Mutating an antibody Fv against an Arcobacteraceae transcriptional regulator

The target was a helix-turn-helix transcriptional regulator from Arcobacteraceae.

Target sequence: MSNINNTQKLLRANQVAKYLGIGLSTVWLYAKQGKITPIKLSHRVTAFYLDEINKKFGIDEVEKSLNGGAL

Starting Fv, with heavy (H:) and light (L:) chains each numbered sequentially: VH: EVQLVQSGGGLVKPGGSLRLSCAASGITISDNSMSWVRQAPGKGLEWVSVIHKDGDIDYADSVKGRFTISRDNSKNTLYLQMNSLRAEDTAVYYCARAEDIGGVITELDYWGQGTLVTVSS VL: DIQMTQSPSSLSASVGDRVTITCRASQSSDYPLNWYQQKPGKAPKLLIYAASQLQSGVPSRFSGSGSETEFTLTISSLHPDDFATYYCQQGYEDGEITFGQGTKVEIK

This is the structural model for those sequences.
């Protein structure tokens, strides 16, 4: 069951901010500090892996998805 | 210790050309995003160009088509080739290392000493 | 084009005064705001990155705050060494980097 997240989802910086409940400047600070990994997809397009964020912040994706999905 | 040592400035007539150099130590130019910023006498800072560590390049509209940013990895040196120079290009030119977070250019944390370029008839 | 407007453009203050400089962007940006100090005849020096983070070696009397389109740089107690011009700066998605026009601080 540990492999249910083989499909990687990408979040933009503002989506990461909403997901973690933090400010946008804090997202970029975390990226600078190596706490989350920015991925350059193309010129001027940068994103973050949801799976990495969940792992590094100890977030159960199933619980968060169920809670967020009710919206 | 990061150092950026600039050279290549001077006096040039309108329509002329000049190449600025920025030699780095303590960092590898090709592993870093690097920028040129200029300051006209008595005026504020104006961004000129950036070369991203992956080789992507961006220019300010005011210099597009006239200026070319480049680097020479064997010399660990950043360049700005300036062609078709105009009086409004007169400025102190700074090279700087740009923090690059996944392709996004943020702060400029190391700066060269500046090189004066004067464009005068 | 995105414009960064600083207020005031210049000021005079006494040693020990609290000084506040404001930077307003013409539109919101997804990218961090930075502050630089430049003394006459010298290259700019990074003071604050990511709106509020002090660069290494910067005295704690400097602080930054703000978000979206309005940011402030505060010097809690002005020191003679703080005579300089201060610039705000943001990057944007199109690769453009924009500076404010500068704020000159003179010590009386």

All structures and effects on binding described here were computed, not measured.

The first design made the mutation H:H52Y in CDR-H2, where the histidine only grazed the target's Lys40 and His43 (target residues carry no prefix). Predicted binding was essentially unchanged, and the starting Fv remained the baseline. The tyrosine rested against His43, but this closer contact brought no clear benefit by itself.

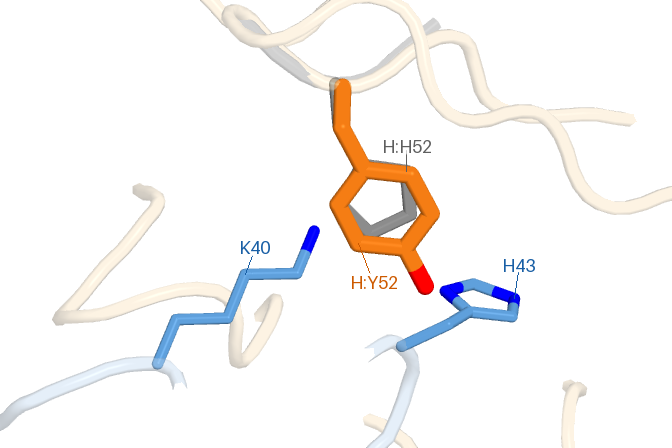
H:H52Y beside Lys40 and His43, with the old side chain in gray, the new one in orange and target residues in blue. Throughout, dashed lines are the polar contacts of just the one model drawn; some don't hold up in repeat predictions, and the text doesn't count them.

The next design combined H:V104P with L:D94E. H:Val104 in CDR-H3 lay against Trp28 and Thr46, while L:Asp94 in CDR-L3 hydrogen-bonded to Arg44 through its backbone. The modelled interaction got weaker. The glutamate kept the backbone bond, but the proline touched only Trp28, and nearby H:Ile101 lost Ala31 and Pro38. Proline's rigid ring may have reshaped the loop, though neither mutation was tested alone.

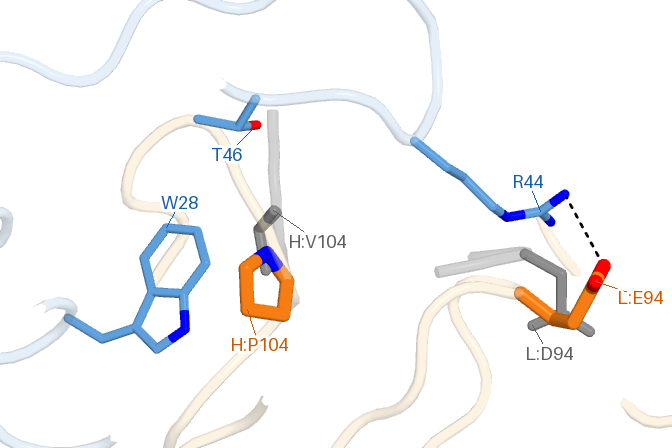
H:V104P and L:D94E with Trp28, Arg44 and Thr46.

H:D54V+L:Y31W replaced a CDR-H2 aspartate that formed a salt bridge with Lys40 and a CDR-L1 tyrosine that leaned on Trp28. This design was predicted to bind more weakly. The valine made no lasting contact, and the tryptophan merely brushed Leu24 and Trp28. Both the lost charge pair and the looser packing could have contributed.

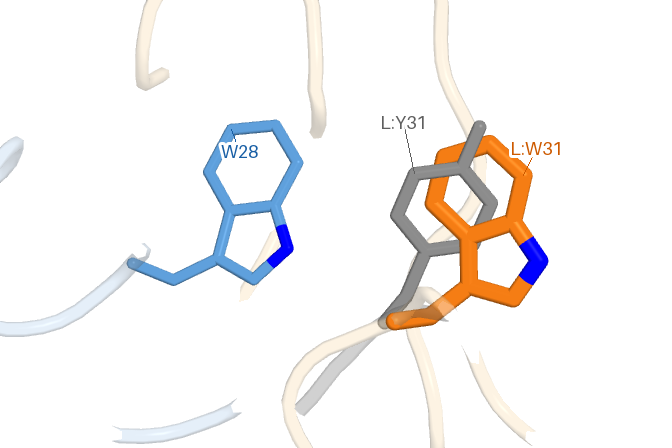
L:Y31W near Trp28.

In H:D56E+L:Y49L, the original CDR-H2 aspartate paired with Lys40 and both touched and hydrogen-bonded to His43, while the framework tyrosine lay against Lys32. The design ranked about level with the baseline and was not kept. Glutamate reproduced the aspartate's interactions, suggesting that this site tolerates a longer acid. Leucine hardly reached Lys32, but new contacts from L:Ala50 to Ser25 and from L:Tyr31 to the Arg44 backbone may have compensated.

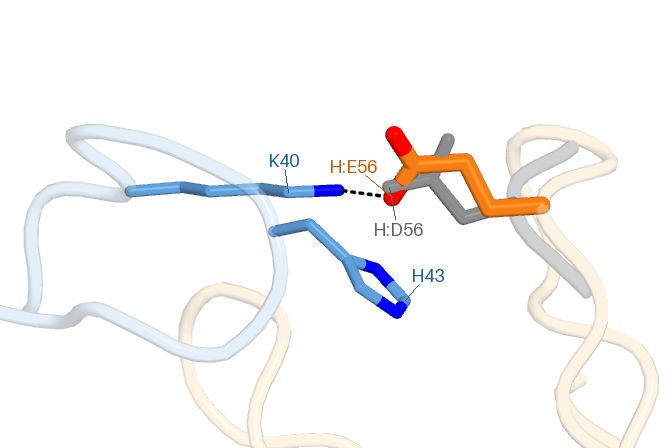
H:D56E with Lys40 and His43.

L:D94N+L:E96I changed two acids in CDR-L3. L:Asp94 held Arg44 by a backbone hydrogen bond, and L:Glu96 had no persistent contact with the target. The pair was predicted to boost binding and became the baseline. Asparagine kept the backbone bond and isoleucine made no stable contact, so the contacts do not explain the gain. Shedding charges that lacked a salt-bridge partner on the target may have made the loop easier to bury.

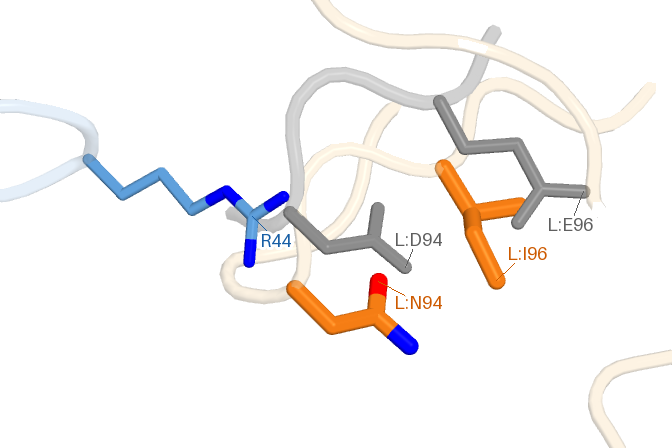
L:D94N and L:E96I near Arg44.

L:D30Y altered a CDR-L1 aspartate that, in the new baseline, touched Asn14 and hydrogen-bonded to Trp28 through its backbone. By the model, the mutant was less likely to bind, and it was set aside. Tyrosine preserved both interactions and also reached Leu24. The extra contact evidently did not pay, perhaps because an acid better suits a surface rich in lysine and arginine.

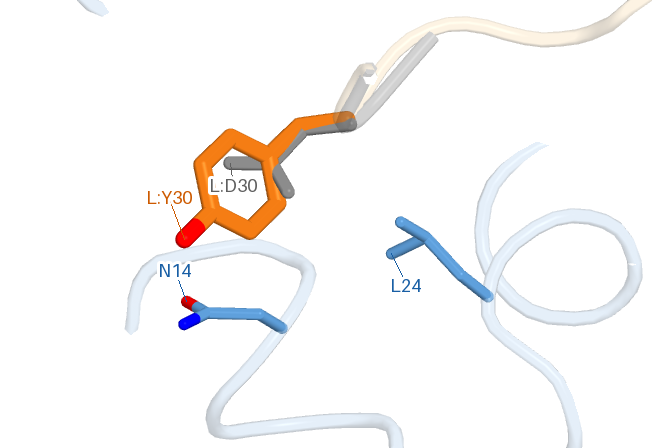
L:D30Y with Asn14 and Leu24.

H:G103T+H:V104L enlarged adjacent CDR-H3 residues: a glycine that skimmed Lys40 and Thr46, and the valine against Trp28 and Thr46. The modelled interaction stayed about as strong, and the baseline stood. Threonine nestled among Lys40, His43, Arg44 and Val45 and hydrogen-bonded to Thr46, while leucine retained only Trp28. However, the backbone bonds from H:Gly102 to Thr46 and from L:Asp30 to Trp28 disappeared, so gains and losses probably cancelled.

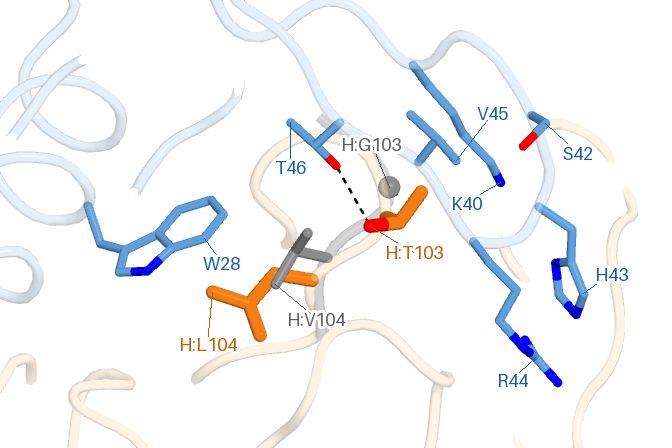
H:G103T and H:V104L among Trp28, Lys40, His43, Arg44, Val45 and Thr46.

H:E99S+L:Y31L exchanged a CDR-H3 glutamate at the fringe of Lys32 and the tyrosine against Trp28. The design ranked worse. Serine stayed marginal to Lys32 and leucine still met Trp28, but H:Val104 lost touch with Thr46. These small shifts offer no clear explanation, although removing an acid near a lysine may have cost some attraction.

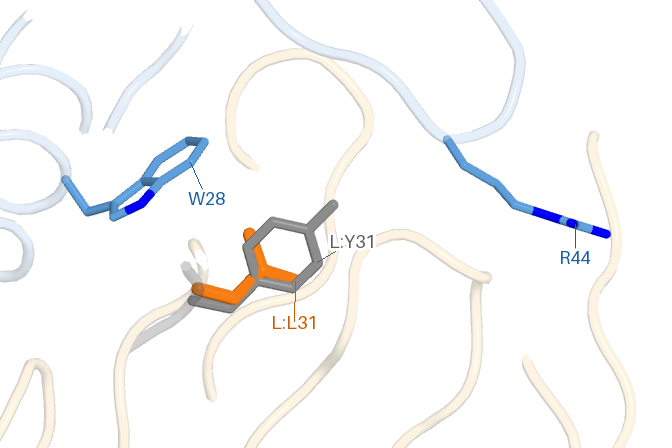
L:Y31L with Trp28 and Arg44.

H:G102F+H:G103S gave side chains to both of these CDR-H3 glycines. H:Gly102 bonded to Thr46 through its backbone, and H:Gly103 lightly touched Lys40 and Thr46. Predicted binding became far weaker. Phenylalanine met Pro38 and serine met Lys40, but the Thr46 bond vanished, as did the hold of H:Ile101 on Trp28 and of L:Asn94 on Arg44. The loop may need glycine's small size or flexibility to seat properly.

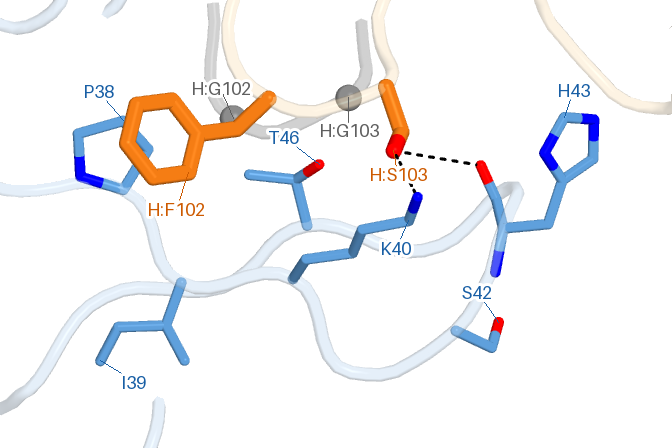
H:G102F and H:G103S with Pro38, Ile39, Lys40, His43 and Thr46.

H:D54T changed only the aspartate at position 54, a salt-bridge partner of Lys40. It was predicted to diminish binding. Threonine formed a hydrogen bond to the lysine instead, and H:Val104 slipped off Thr46. Together with the earlier valine design, this suggests that the position needs a negative charge and that a neutral polar group is not enough.

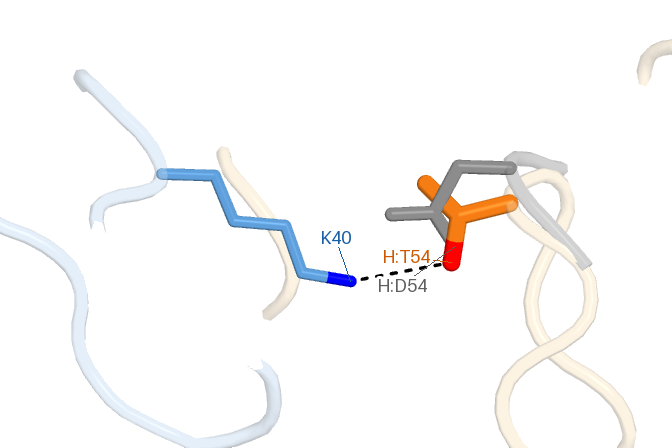
H:D54T beside Lys40.

L:Y49R+L:E93F replaced the tyrosine against Lys32 and a CDR-L3 glutamate that, in this baseline, only just reached Arg44. The resulting Fv ranked below the baseline. Arginine put a positive charge close to Lys32, a likely source of repulsion, and phenylalanine found no consistent partner. New CDR-L1 interactions with Arg12 and Asn14 did not make up the difference.

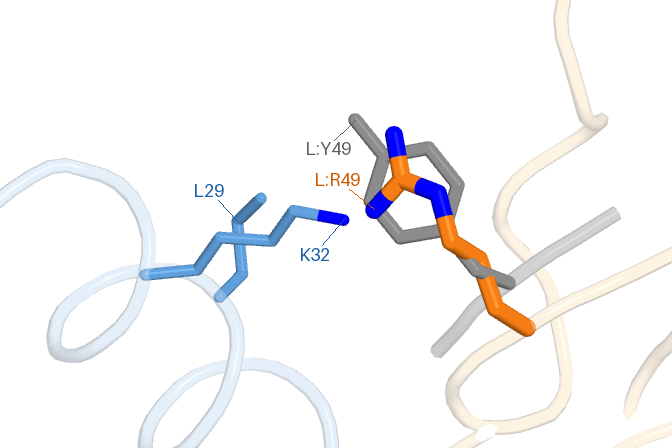
L:Y49R with Leu29 and Lys32.

H:H52Y+H:V104A revisited the histidine, which by now rested against His43, and the valine touching Trp28 and Thr46. This design was predicted to bind more tightly, and both mutations were carried forward. Tyrosine kept the His43 contact, while alanine kept Trp28 and gave up Thr46. Since H:H52Y alone had been neutral, the alanine may have helped by easing a tight fit. That earlier test used a different baseline, however, so the credit remains uncertain.

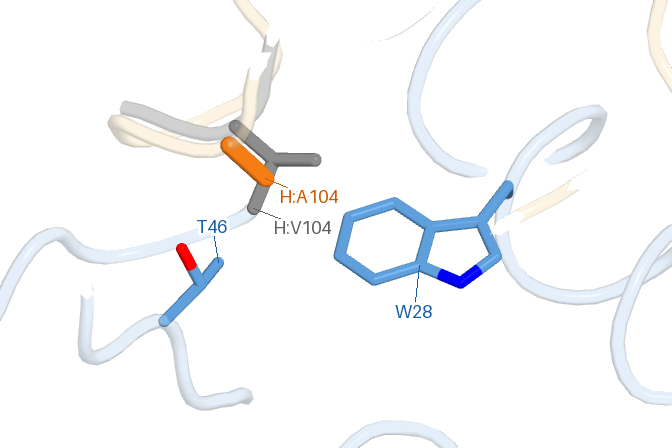
H:V104A with Trp28 and Thr46.

H:E99W+H:G102S targeted the glutamate at the edge of Lys32 and the glycine whose backbone bonded to Thr46. The model judged this design much less likely to bind. Tryptophan lay against Lys32, and serine kept the Thr46 bond, touched Pro38 and Ile39, and hydrogen-bonded to the Pro38 backbone. Yet H:Ile101 lost Ala31. The contacts hardly account for so large a drop; strain at position 102 or loss of the acid at 99 would each fit the earlier designs.

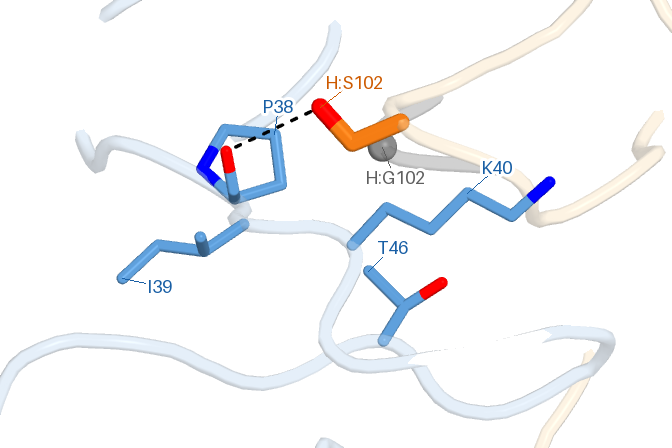
H:G102S with Pro38, Ile39, Lys40 and Thr46.

H:A104S+L:Y49E introduced polar groups in place of the alanine against Trp28 and the tyrosine against Lys32. The modelled interaction weakened. Serine still touched Trp28 and added hydrogen bonds to Thr46 and the Arg44 backbone, while glutamate formed a salt bridge with Lys32. Polar groups must give up water to make such bonds, and that cost, or the loss of the tyrosine ring, may have outweighed them.

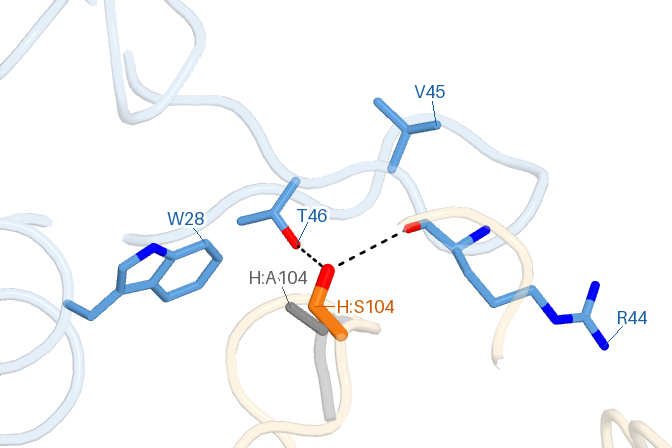
H:A104S with Trp28, Arg44, Val45 and Thr46.

L:Y31K replaced the CDR-L1 tyrosine that leaned on Trp28. This single mutation ranked better and joined the baseline. Lysine also lay against Trp28, where its long chain and positive charge could suit the electron-rich ring in a way that tryptophan or leucine would not. CDR-L3 adjusted too: L:Glu93 took over from L:Asn94 in bonding to Arg44 through the backbone, and L:Ile96 came into contact with that arginine. Part of the gain may therefore have been indirect.

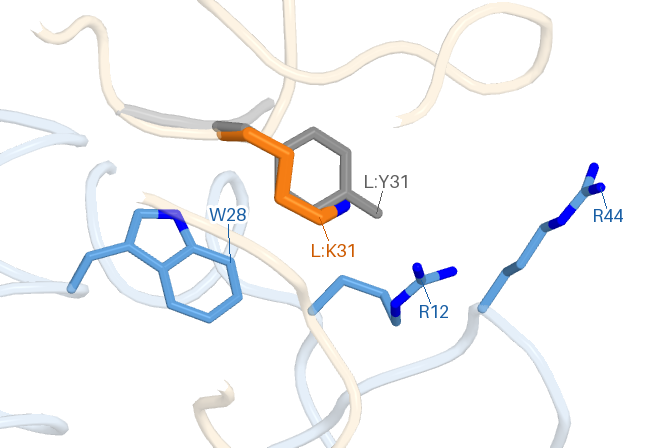
L:Y31K with Arg12, Trp28 and Arg44.

H:Y52H+H:G103D reverted the tyrosine against His43 and put an acid in place of the glycine skimming Lys40 and Thr46. The combination was predicted to diminish binding. Histidine kept the His43 contact, and aspartate gained a salt bridge with Lys40 and a hydrogen bond to the Arg44 backbone. Meanwhile, H:Ile101 lost Ala31 and L:Ile96 lost Arg44. As with threonine and serine at 103, new contacts came with losses elsewhere, although the reversion may also have mattered.

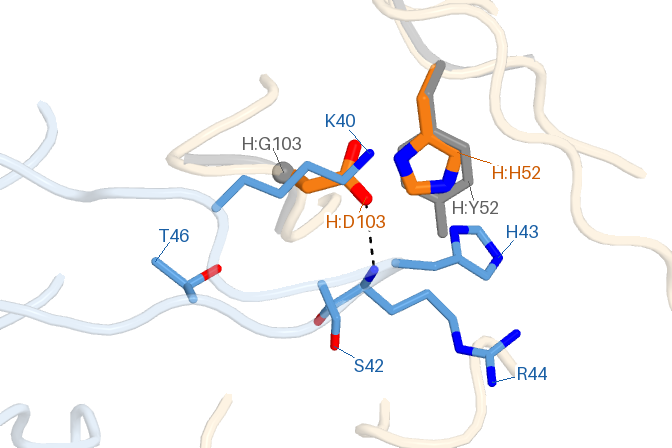
H:G103D and H:Y52H with Lys40, His43, Arg44 and Thr46.

H:D58W replaced a CDR-H2 aspartate that hydrogen-bonded to His43 and formed a salt bridge with Arg44. The mutant was predicted to bind far more weakly. Tryptophan lay against His43 but made neither polar interaction. H:Tyr52 also lost His43, and L:Glu93 and L:Ile96 both let go of Arg44. The aspartate probably held this target loop in place for both antibody chains.

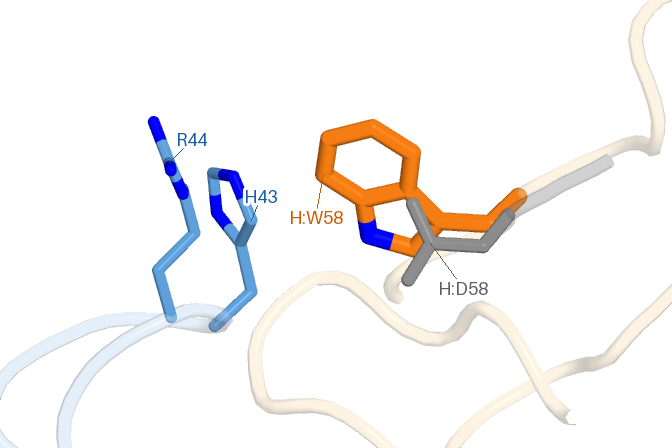
H:D58W with His43 and Arg44.

The best design overall was the baseline established by L:Y31K, carrying H:H52Y+H:V104A+L:Y31K+L:D94N+L:E96I. It ranked far better than the starting Fv, and its interface was predicted with confidence.

Final sequences: VH: EVQLVQSGGGLVKPGGSLRLSCAASGITISDNSMSWVRQAPGKGLEWVSVIYKDGDIDYADSVKGRFTISRDNSKNTLYLQMNSLRAEDTAVYYCARAEDIGGAITELDYWGQGTLVTVSS VL: DIQMTQSPSSLSASVGDRVTITCRASQSSDKPLNWYQQKPGKAPKLLIYAASQLQSGVPSRFSGSGSETEFTLTISSLHPDDFATYYCQQGYENGIITFGQGTKVEIK

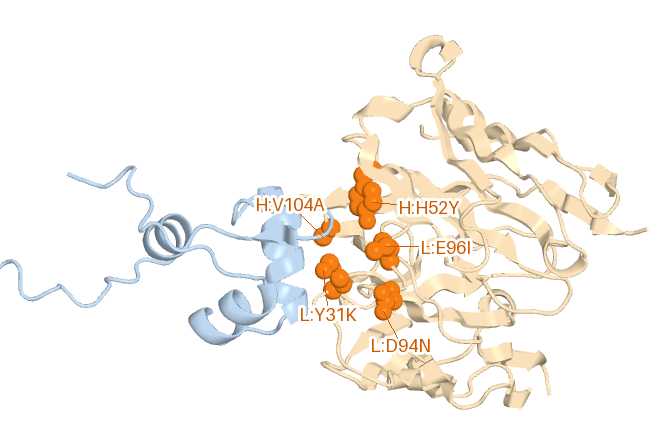
The whole final complex, with the target in pale blue, the Fv in pale orange and side chains that differ from the start as orange spheres.

Against this target, the predictions favor an acidic CDR-H2 facing Lys40, His43 and Arg44. H:Asp54 and H:Asp58 have the clearest support, while position 56 appears to accept aspartate or glutamate and position 52 histidine or tyrosine. In CDR-H3, they favor glycines at 102 and 103 next to Thr46, and a small nonpolar residue such as alanine at 104 against Trp28. H:Ile101, which spans Trp28, Ala31, Lys32 and Pro38, and H:Glu107, which pairs with Lys32, also carry the modelled interface, though neither was mutated.

In the light chain, the predictions favor lysine at 31 against Trp28, flanked by L:Asp30 and L:Pro32, along with tyrosine at 49 against Lys32 and the neutral pair L:Asn94 and L:Ile96 near Arg44. They argue against removing the CDR-H2 acids or adding large aromatic residues at the positions tried, H:Tyr52 excepted. Paired mutations also caution against replacing H:Gly102 or H:Glu99, or placing a charge at light-chain position 49. Extra contacts were often no help: the predictions favor side chains that fit while leaving the existing hold on Trp28, Lys40 and Arg44 intact.